# Substitutions in an antibody Fv modelled against D,D-heptose 1,7-bisphosphate phosphatase

Target, *Helicobacter* D,D-heptose 1,7-bisphosphate phosphatase: MKCAFFDRDGVINKDLGYVYRIEDFVFCDGLFELLQTLKAQDYLLLVITNQSGIARGLYTESHLHTLHTYMQQCLQDKLGFNFDRIYFCPHAPEAHCECRKPNIGMIKQACKDFEIDLSRSFFVGDKITDMQCAQNANINEKFFLSNTNLADNSLKNVQNITTLRQLHSIIKAHQTQS

Starting Fv, numbered sequentially along each chain: VH: QVQLLESGAELARPGASVKLSCKASGYTYDDYEAQWVRQRPGQGLEWIGAIEPRIRFTRYSQKFKGKATLTADTSSSTASMQLSSLASEDSAVYYCARQDDFQTYWGQGTSVTVSS VL: DIQMTQSPSSLSASLGGKVTITCKANQDISKYLAWYQHKPGKGPRLLIYYASKLESGISSRFSGSGSGRDYSFSISNLEPEDAATYYCLQSLGLSYTFGGGTKLEIK

In silico complex, binder last:
């Protein structure tokens, strides 16, 4: 099945820095419409997020679970569905853990949990490490959500977008091929 | 390759303030933390603090709270440290460092000399 | 702040030999420990991260181990270029701490 991989902070929710409290969680504009179209086109919807705040002691895995339960309930109430699974890495950058993006441990686990066709999948993120993770995992399409251009020439098949509504338009132009 | 360009040597009087800067070359965004370390003459390394430039989140060693203030300017990829109320024990070489998910990059060091 | 006790403060060793340096934290630091090499006139150099992982481009003559509060660092087959001061750094939580350092002389 084809998959849409989402970074959380700066893509799903506004990146206010170490967002773990429900009152700080604000959905990014255009997300709901994008998710509706992706679901209608039979995309698996997965979240791939680095959560170094846990290792730094700013919040716990329990706090993160509570936040993600809130997020999933909001999506269920608004859309009638939510993300199929949320993967997170609790480690600080200093650990250089296999699960932490740009390493591909979370993508590998997703591929064990679901039968994913990475050649028909995309990754949307707001950091270069998201694009590097997607490339290291052989995810075909990469969307860099940023007001600044990507500076790394080694990354292939990356499109710069400044809004989720731009991505929505691109995805609507994708026709289901059968 | 990322390189760190640090500001030049400083000579200051006791009680003054100085501001050290550290610019990362070759990148147009600041997703990576900047850290500050010092070494006093004949002493070991001391960790001072760090800043995450995008979210402007700062952390400090307890010893340096009130002594050091970290800031960042994402438009210029520059991290800065202000040292206040300088005393002779603040005479040291100050290093900036950036750690991404793969490597740690160190500056050459900036000398600060506090003399009366 | 977490306290780090590094031992020994100095040592001498012969070319081709092996040395071991230790760091002990006053609380569990969950392998958030790195080892640095520092030579005069240069910035510190990361050798080992997350207690035992070798930094890219660093010789496998350098190794690290440990967990909880107790960590070790070793250099095998000593070379003249290994003469330096070595530091552990704990990186758990918000405030990091260097060990006191170990000056290594090669005879």
């Amino acid at each position: 099945m084809k998959c849409a991989f989402f970074d959380r902070d700066g893509v799903i929710n506004k990146d206010l820095g170490y967002v773990y409290r429900i009152e700080d969680f604000v959905f990014c504009d255009g997300l709901f419409e994008l998710l509706q179209t992706l679901k209608a086109q039979d995309y698996l919807l997965l979240v791939i997020t680095n959560q170094s705040g846990i290792a730094r002691g700013l919040y716990t895995e329990s706090h993160l679970h509570t936040l993600h339960t809130y997020m999933q309930q909001c999506l269920q109430d608004k859309l009638g569905f939510n993300f199929d699974r949320i993967y997170f890495c609790p480690h600080a950058p200093e650990a250089h853990c296999e699960c932490r993006k740009p390493n591909i441990g979370m993508i590998k686990q997703a591929c064990k949990d679901f039968e994913i066709d990475l050649s028909r999948s995309f990754f949307v993120g707001d950091k270069i490490t998201d694009m590097q993770c997607a490339q290291n995992a052989n995810i075909n399409e990469k969307f860099f959500l940023s007001n600044t251009n990507l500076a790394d020439n080694s990354l292939k098949n990356v499109q710069n977008i400044t809004t989720l509504r731009q991505l929505h338009s691109i995805i609507k132009a994708h026709q289901t091929q059968s | 390759q990322v390189q760190l360009l640090e500001s030049g040597a400083e000579l200051a009087r006791p009680g003054a303030s100085v501001k050290l800067s550290c610019k990362a070359s070759g990148y147009t965004y600041d997703d990576y933390e900047a850290q500050w370390v010092r070494q006093r003459p004949g002493q070991g390394l001391e960790w001072i603090g760090a800043i995450e430039p995008r979210i402007r989140f700062t952390r400090y060693s307890q010893k340096f709270k009130g002594k050091a203030t970290l800031t960042a300017d994402t438009s210029s990829s520059t991290a800065s440290m202000q040292l206040s109320s300088l005393a002779s024990e603040d005479s040291a070489v100050y290093y900036c460092a950036r750690q991404d998910d793969f490597q740690t990059y160190w500056g050459q060091g900036t000398s600060v000399t506090v003399s009366s | 702040d977490i306290q780090m006790t590094q031992s020994p403060s100095s040592l001498s060793a012969s070319l081709g030999g092996k040395v071991t340096i230790t760091c002990k934290a006053n609380q569990d630091i969950s392998k958030y420990l790195a080892w640095y090499q520092h030579k005069p006139g240069k910035g510190p150099r990361l050798l080992i991260y997350y207690a035992s992982k070798l930094e890219s481009g660093i010789s496998s003559r350098f190794s690290g181990s440990g967990s909880g509060r107790d960590y070790s660092f070793s250099i095998s087959n000593l070379e003249p270029e290994d003469a330096a001061t070595y530091y552990c750094l704990q990186s758990l939580g918000l405030s990091y701490t260097f060990g006191g350092g170990t000056k290594l002389e090669i005879k």

All structures and binding effects come from computer models, not from measurements.

## CDR-H2 and the VL aromatic residues

Trial 1 makes VH I55L/D100S. I55 rests against target G17 and Y18, while D100 grazes target H96. The pair is predicted to impair binding, and the starting design remains the parent. The variant cannot be placed reliably on the target, so the cause is unclear.

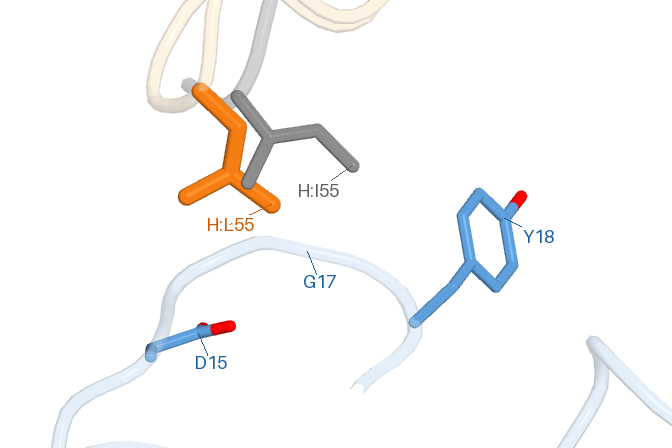
VH I55L near target D15, G17 and Y18, with the old side chain gray, the new one orange and target residues blue. Throughout, dashed lines are the polar contacts of just the one model drawn; the discussion ignores those that don't recur across predictions.

Trial 2 makes VL Y49W/L92F. Framework residue Y49 lies against target A95 and H96, and L92 brushes target A55. Predicted affinity decreases. Both replacements are larger and might crowd the interface, but the binding geometry is too uncertain to tell.

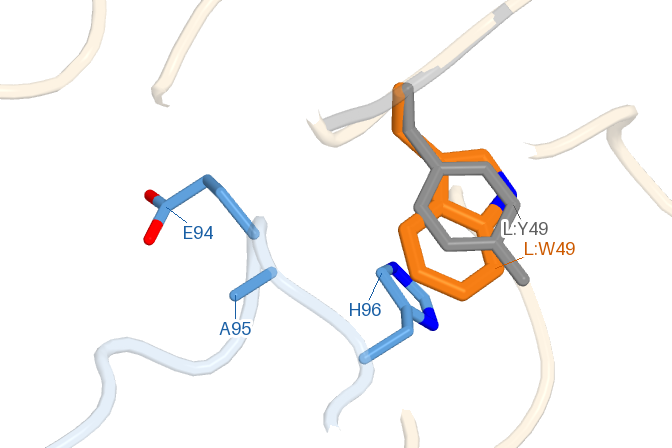
VL Y49W, laid onto the parent's pose, with target E94, A95 and H96.

Trial 3 combines VH F57M with VL Y32W. F57 touches target Y18 and L58; Y32 touches target A55, A92 and A95 and hydrogen-bonds to the A92 backbone. This variant is predicted to bind worse. Tryptophan lacks the tyrosine hydroxyl and methionine has no ring, but without a dependable model neither can be blamed.

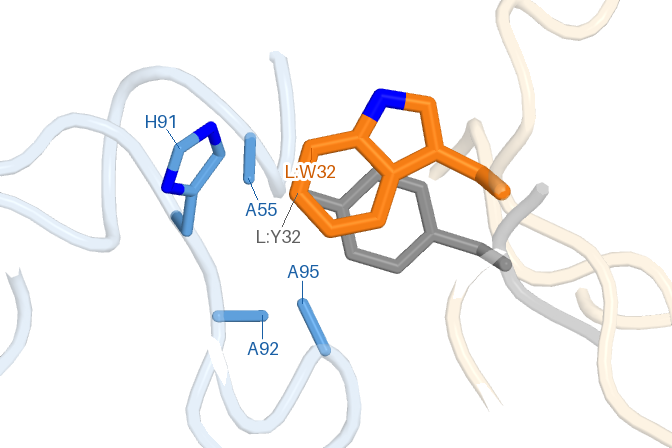
VL Y32W with target A55, H91, A92 and A95.

## Around target E94 and A95

Trial 4 removes hydroxyls with VL Y50F/Y96F. Y50 contacts target A95, while Y96, in CDR-L3, hydrogen-bonds to target R56 and E94. Predicted affinity increases greatly, and the variant becomes the parent.

F50 still meets A95, and F96 lies against R56 and E94 without hydrogen bonds. VH R54 gains a hydrogen bond to the target D126 backbone, and VL L94 reaches target R56. However, VH E33 and E52 lose their salt bridges to R56, and VL Y32 leaves target A55. The Fv may settle into a better overall fit, although the contacts do not readily explain so large a gain.

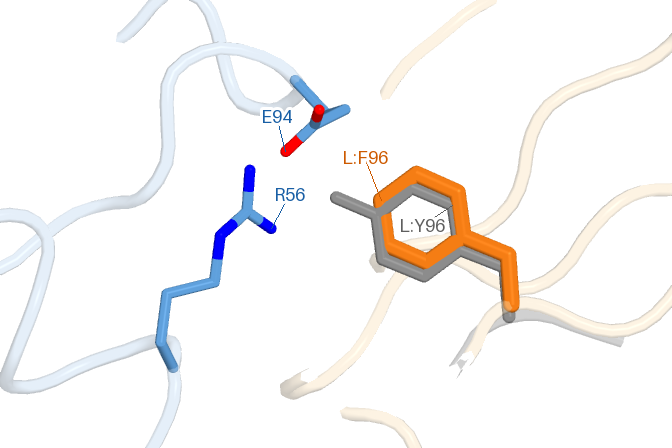
VL Y96F with target R56 and E94.

Trial 5 introduces VL Y49Q/S91N, where Y49 now touches target H96 and S91 touches target E94. The pair is expected to enhance affinity and is carried forward. Q49 contacts both E94 and H96, and N91 stays against E94. VL K53 and E55 gain hydrogen bonds to the H96 backbone and to H96, respectively, while VL L94 leaves target R56. The slimmer glutamine may let CDR-L2 approach this polar loop, though its effect is not separated from that of N91.

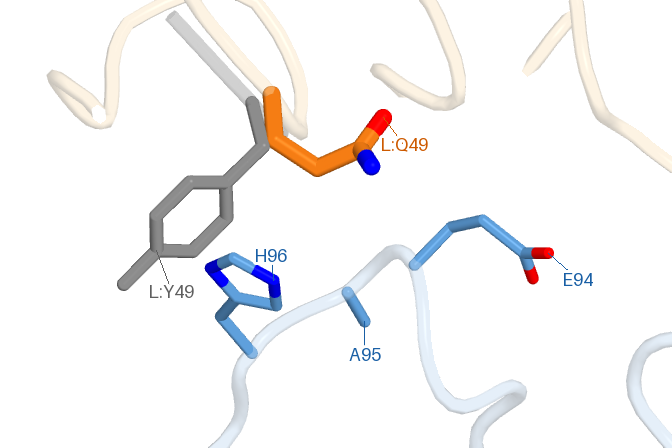
VL Y49Q with target E94, A95 and H96.

Trial 6 pairs VH P53A with the reversion VL F50Y. P53, in CDR-H2, has no persistent target contact, and F50 touches target A95. The variant is predicted to bind better and becomes the parent.

A53 likewise makes no lasting contact, and Y50 stays on A95. VH D31 gains a salt bridge to target K127, VH F102 reaches target I128, and VH D101 trades target P102 for T129. Removing proline may relax the loop and reseat VH, but the restored hydroxyl could also contribute.

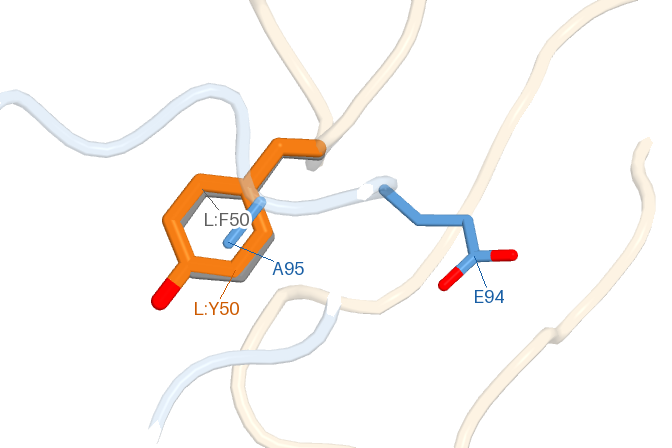
VL F50Y with target E94 and A95.

Trial 7 makes VH E33D and VL F96L. E33 sits near the like-charged target E94, and F96 only skims target R56 and E94. Predicted affinity decreases sharply, and the parent is kept. Neither smaller residue holds a target contact. Any relief of repulsion may be outweighed by lost filling of the interface.

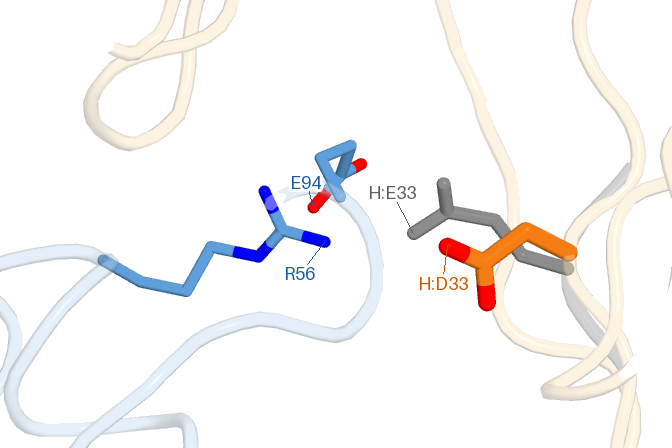
VH E33D with target R56 and E94.

## VH contacts with target Y18 and D126–I128, and their VL partners

Trial 8 combines VH D31S with VL Y50F. D31, in CDR-H1, forms a salt bridge with target K127, and Y50 touches target A95. The pair is predicted to impair binding and is dropped.

F50 keeps its contact, but S31 disengages. VH Y29 and F102 both leave target I128, and VH R54 loses its bond to the target D126 backbone while gaining a salt bridge to target D15. Since F50 was compatible with a large predicted gain in trial 4, the missing charge at VH 31 is the likelier cause.

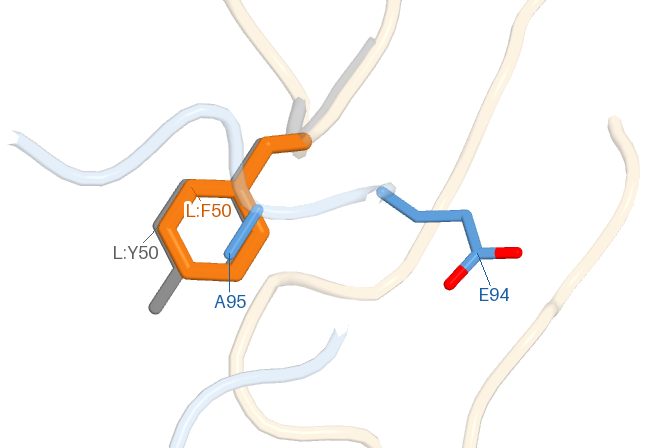
VL Y50F with target E94 and A95.

Trial 9 makes VH E52D and VL Y50W. E52 lies against target Y18 and hydrogen-bonds to it; Y50 rests on target A95. The variant is predicted to bind much worse. W50 still touches A95, whereas D52 loses steady contact. Aspartate is probably too short to reach Y18, though tryptophan's bulk may add to the cost.

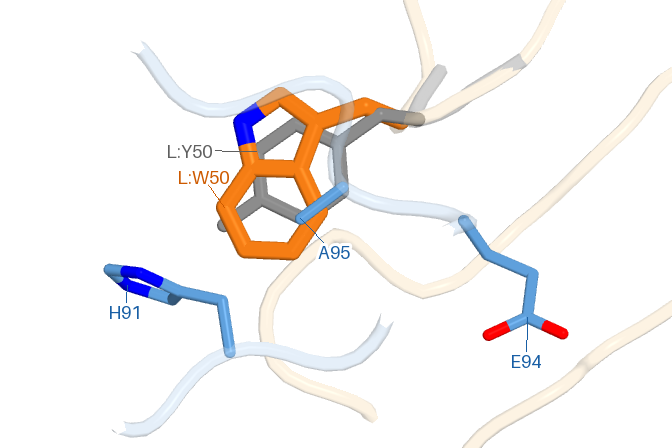
VL Y50W with target H91, E94 and A95.

Trial 10 changes CDR-H1 with VH Y29T/Q35R. Y29 contacts target I128, and Q35 marginally touches target E94. These substitutions are expected to reduce affinity.

T29 still meets I128. R35 forms a salt bridge with E94 but approaches the positive target R56, and VL N91 gains a backbone hydrogen bond to R56. VH Q99 loses its hydrogen bond to E94, and VH F102 leaves I128. Repulsion and displaced contacts may outweigh the new bonds.

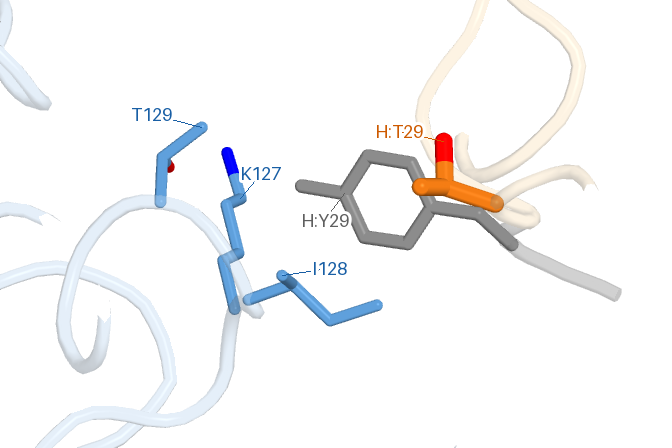
VH Y29T with target K127, I128 and T129.

Trial 11 makes VH R54W and VL L94M. R54 binds target D126 through a salt bridge and a backbone hydrogen bond, and touches the like-charged K127. L94 contacts target L58. Predicted affinity decreases steeply. M94 retains L58, while W54 touches K127 and hydrogen-bonds to target D15 instead of D126. VH F102 again leaves target I128. Losing the charge pairing with D126 is the most plausible cause.

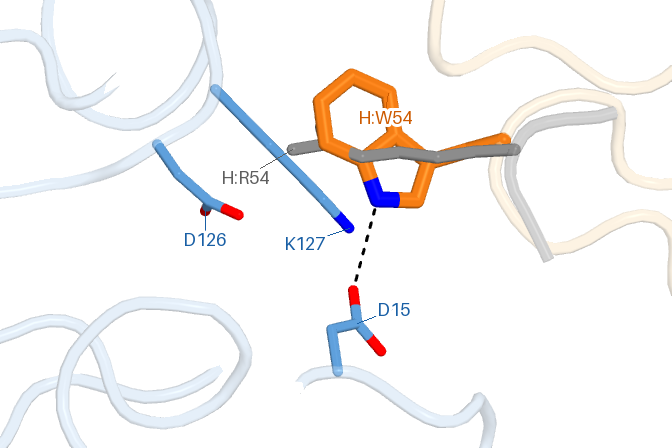
VH R54W with target D15, D126 and K127.

## Polar and aromatic contacts on both chains

Trial 12 combines VH D31G with VL N91D. D31 pairs with target K127, and N91 lies against target E94. The pair is expected to reduce affinity greatly. G31 has no stable contact, and D91 puts a negative charge beside E94. VH Q99, VL Y32 and VL Q49 all lose contacts with E94, although Q49 gains a hydrogen bond to target H96. Both the lost salt bridge and the added repulsion probably matter.

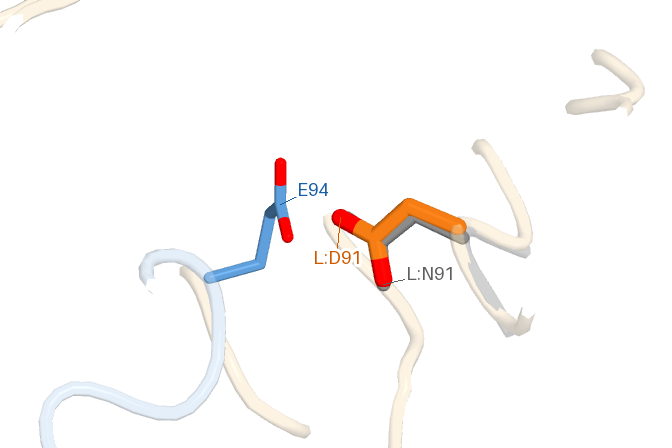
VL N91D with target E94.

Trial 13 makes VH Y29Q/E52L, replacing the ring on target I128 and the hydrogen-bond partner of target Y18. It is predicted to impair binding severely. Q29 only grazes I128, and L52 touches Y18 but cannot hydrogen-bond to it. VH R54 loses its bond to the target D126 backbone and VH F102 leaves I128, while VL Q49 gains a bond to target H96. Together with trial 9, this suggests that VH 52 needs both reach and polarity.

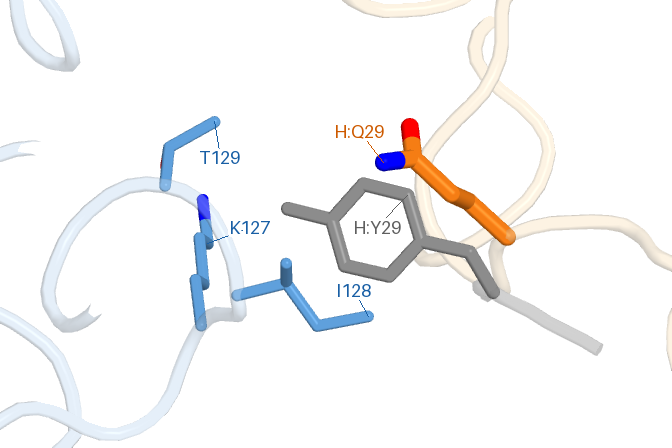
VH Y29Q with target K127, I128 and T129.

Trial 14 makes VL Y32M/K53T. Y32 touches target A92, E94 and A95 and hydrogen-bonds to the A92 backbone; K53 bonds to the backbone of target A95 and H96. Predicted affinity is essentially unchanged, and the parent stays. M32 keeps E94 and A95, T53 disengages, and VL G93 gains a backbone hydrogen bond to target R56. The lost bonds may be worth little, or the new one may offset them.

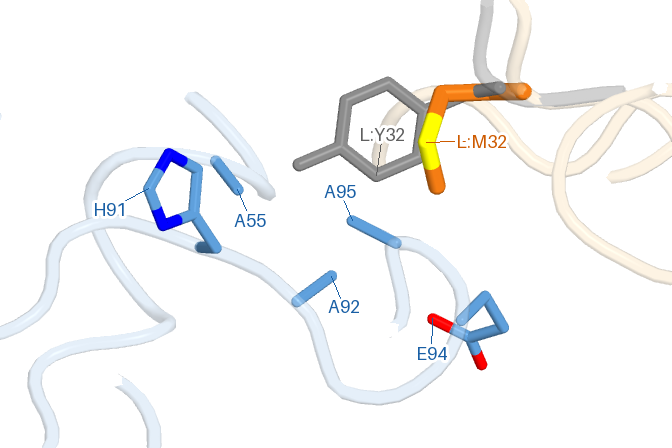
VL Y32M with target A55, H91, A92, E94 and A95.

## The overall interface

The best design comes from trial 6 and carries VH P53A and VL Y49Q/S91N/Y96F. Its interface is modelled with confidence, and it is predicted to bind much better than the starting Fv.

Final sequence: VH: QVQLLESGAELARPGASVKLSCKASGYTYDDYEAQWVRQRPGQGLEWIGAIEARIRFTRYSQKFKGKATLTADTSSSTASMQLSSLASEDSAVYYCARQDDFQTYWGQGTSVTVSS VL: DIQMTQSPSSLSASLGGKVTITCKANQDISKYLAWYQHKPGKGPRLLIQYASKLESGISSRFSGSGSGRDYSFSISNLEPEDAATYYCLQNLGLSFTFGGGTKLEIK

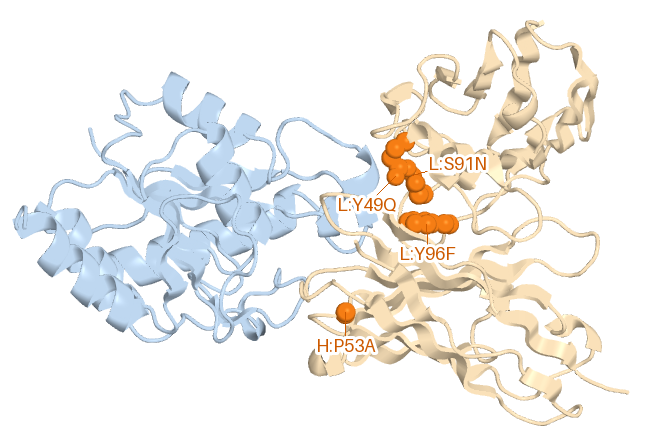
The final complex, with the target pale blue, the Fv pale orange and side chains that differ from the start as orange spheres.

Because substitutions were made in pairs, preferences at single positions remain inferences. On VH, the predictions favor an acid at 31 for target K127, arginine at 54 for target D126, and glutamate at 52 for target Y18. They also favor aromatic rings at 29 and 102 around target I128, with nonpolar I55 and F57 against Y18 and the small A53 in the same loop.

Around target E94–H96, they favor neutral amides at VL 49 and 91 and VH 99, phenylalanine at VL 96 and tyrosine at VL 50; VL 32 and 53 appear more tolerant. They disfavor an added acid beside target E94, an added arginine near target R56, shortened glutamates at VH 33 and 52, and tryptophan at each position where it was tried.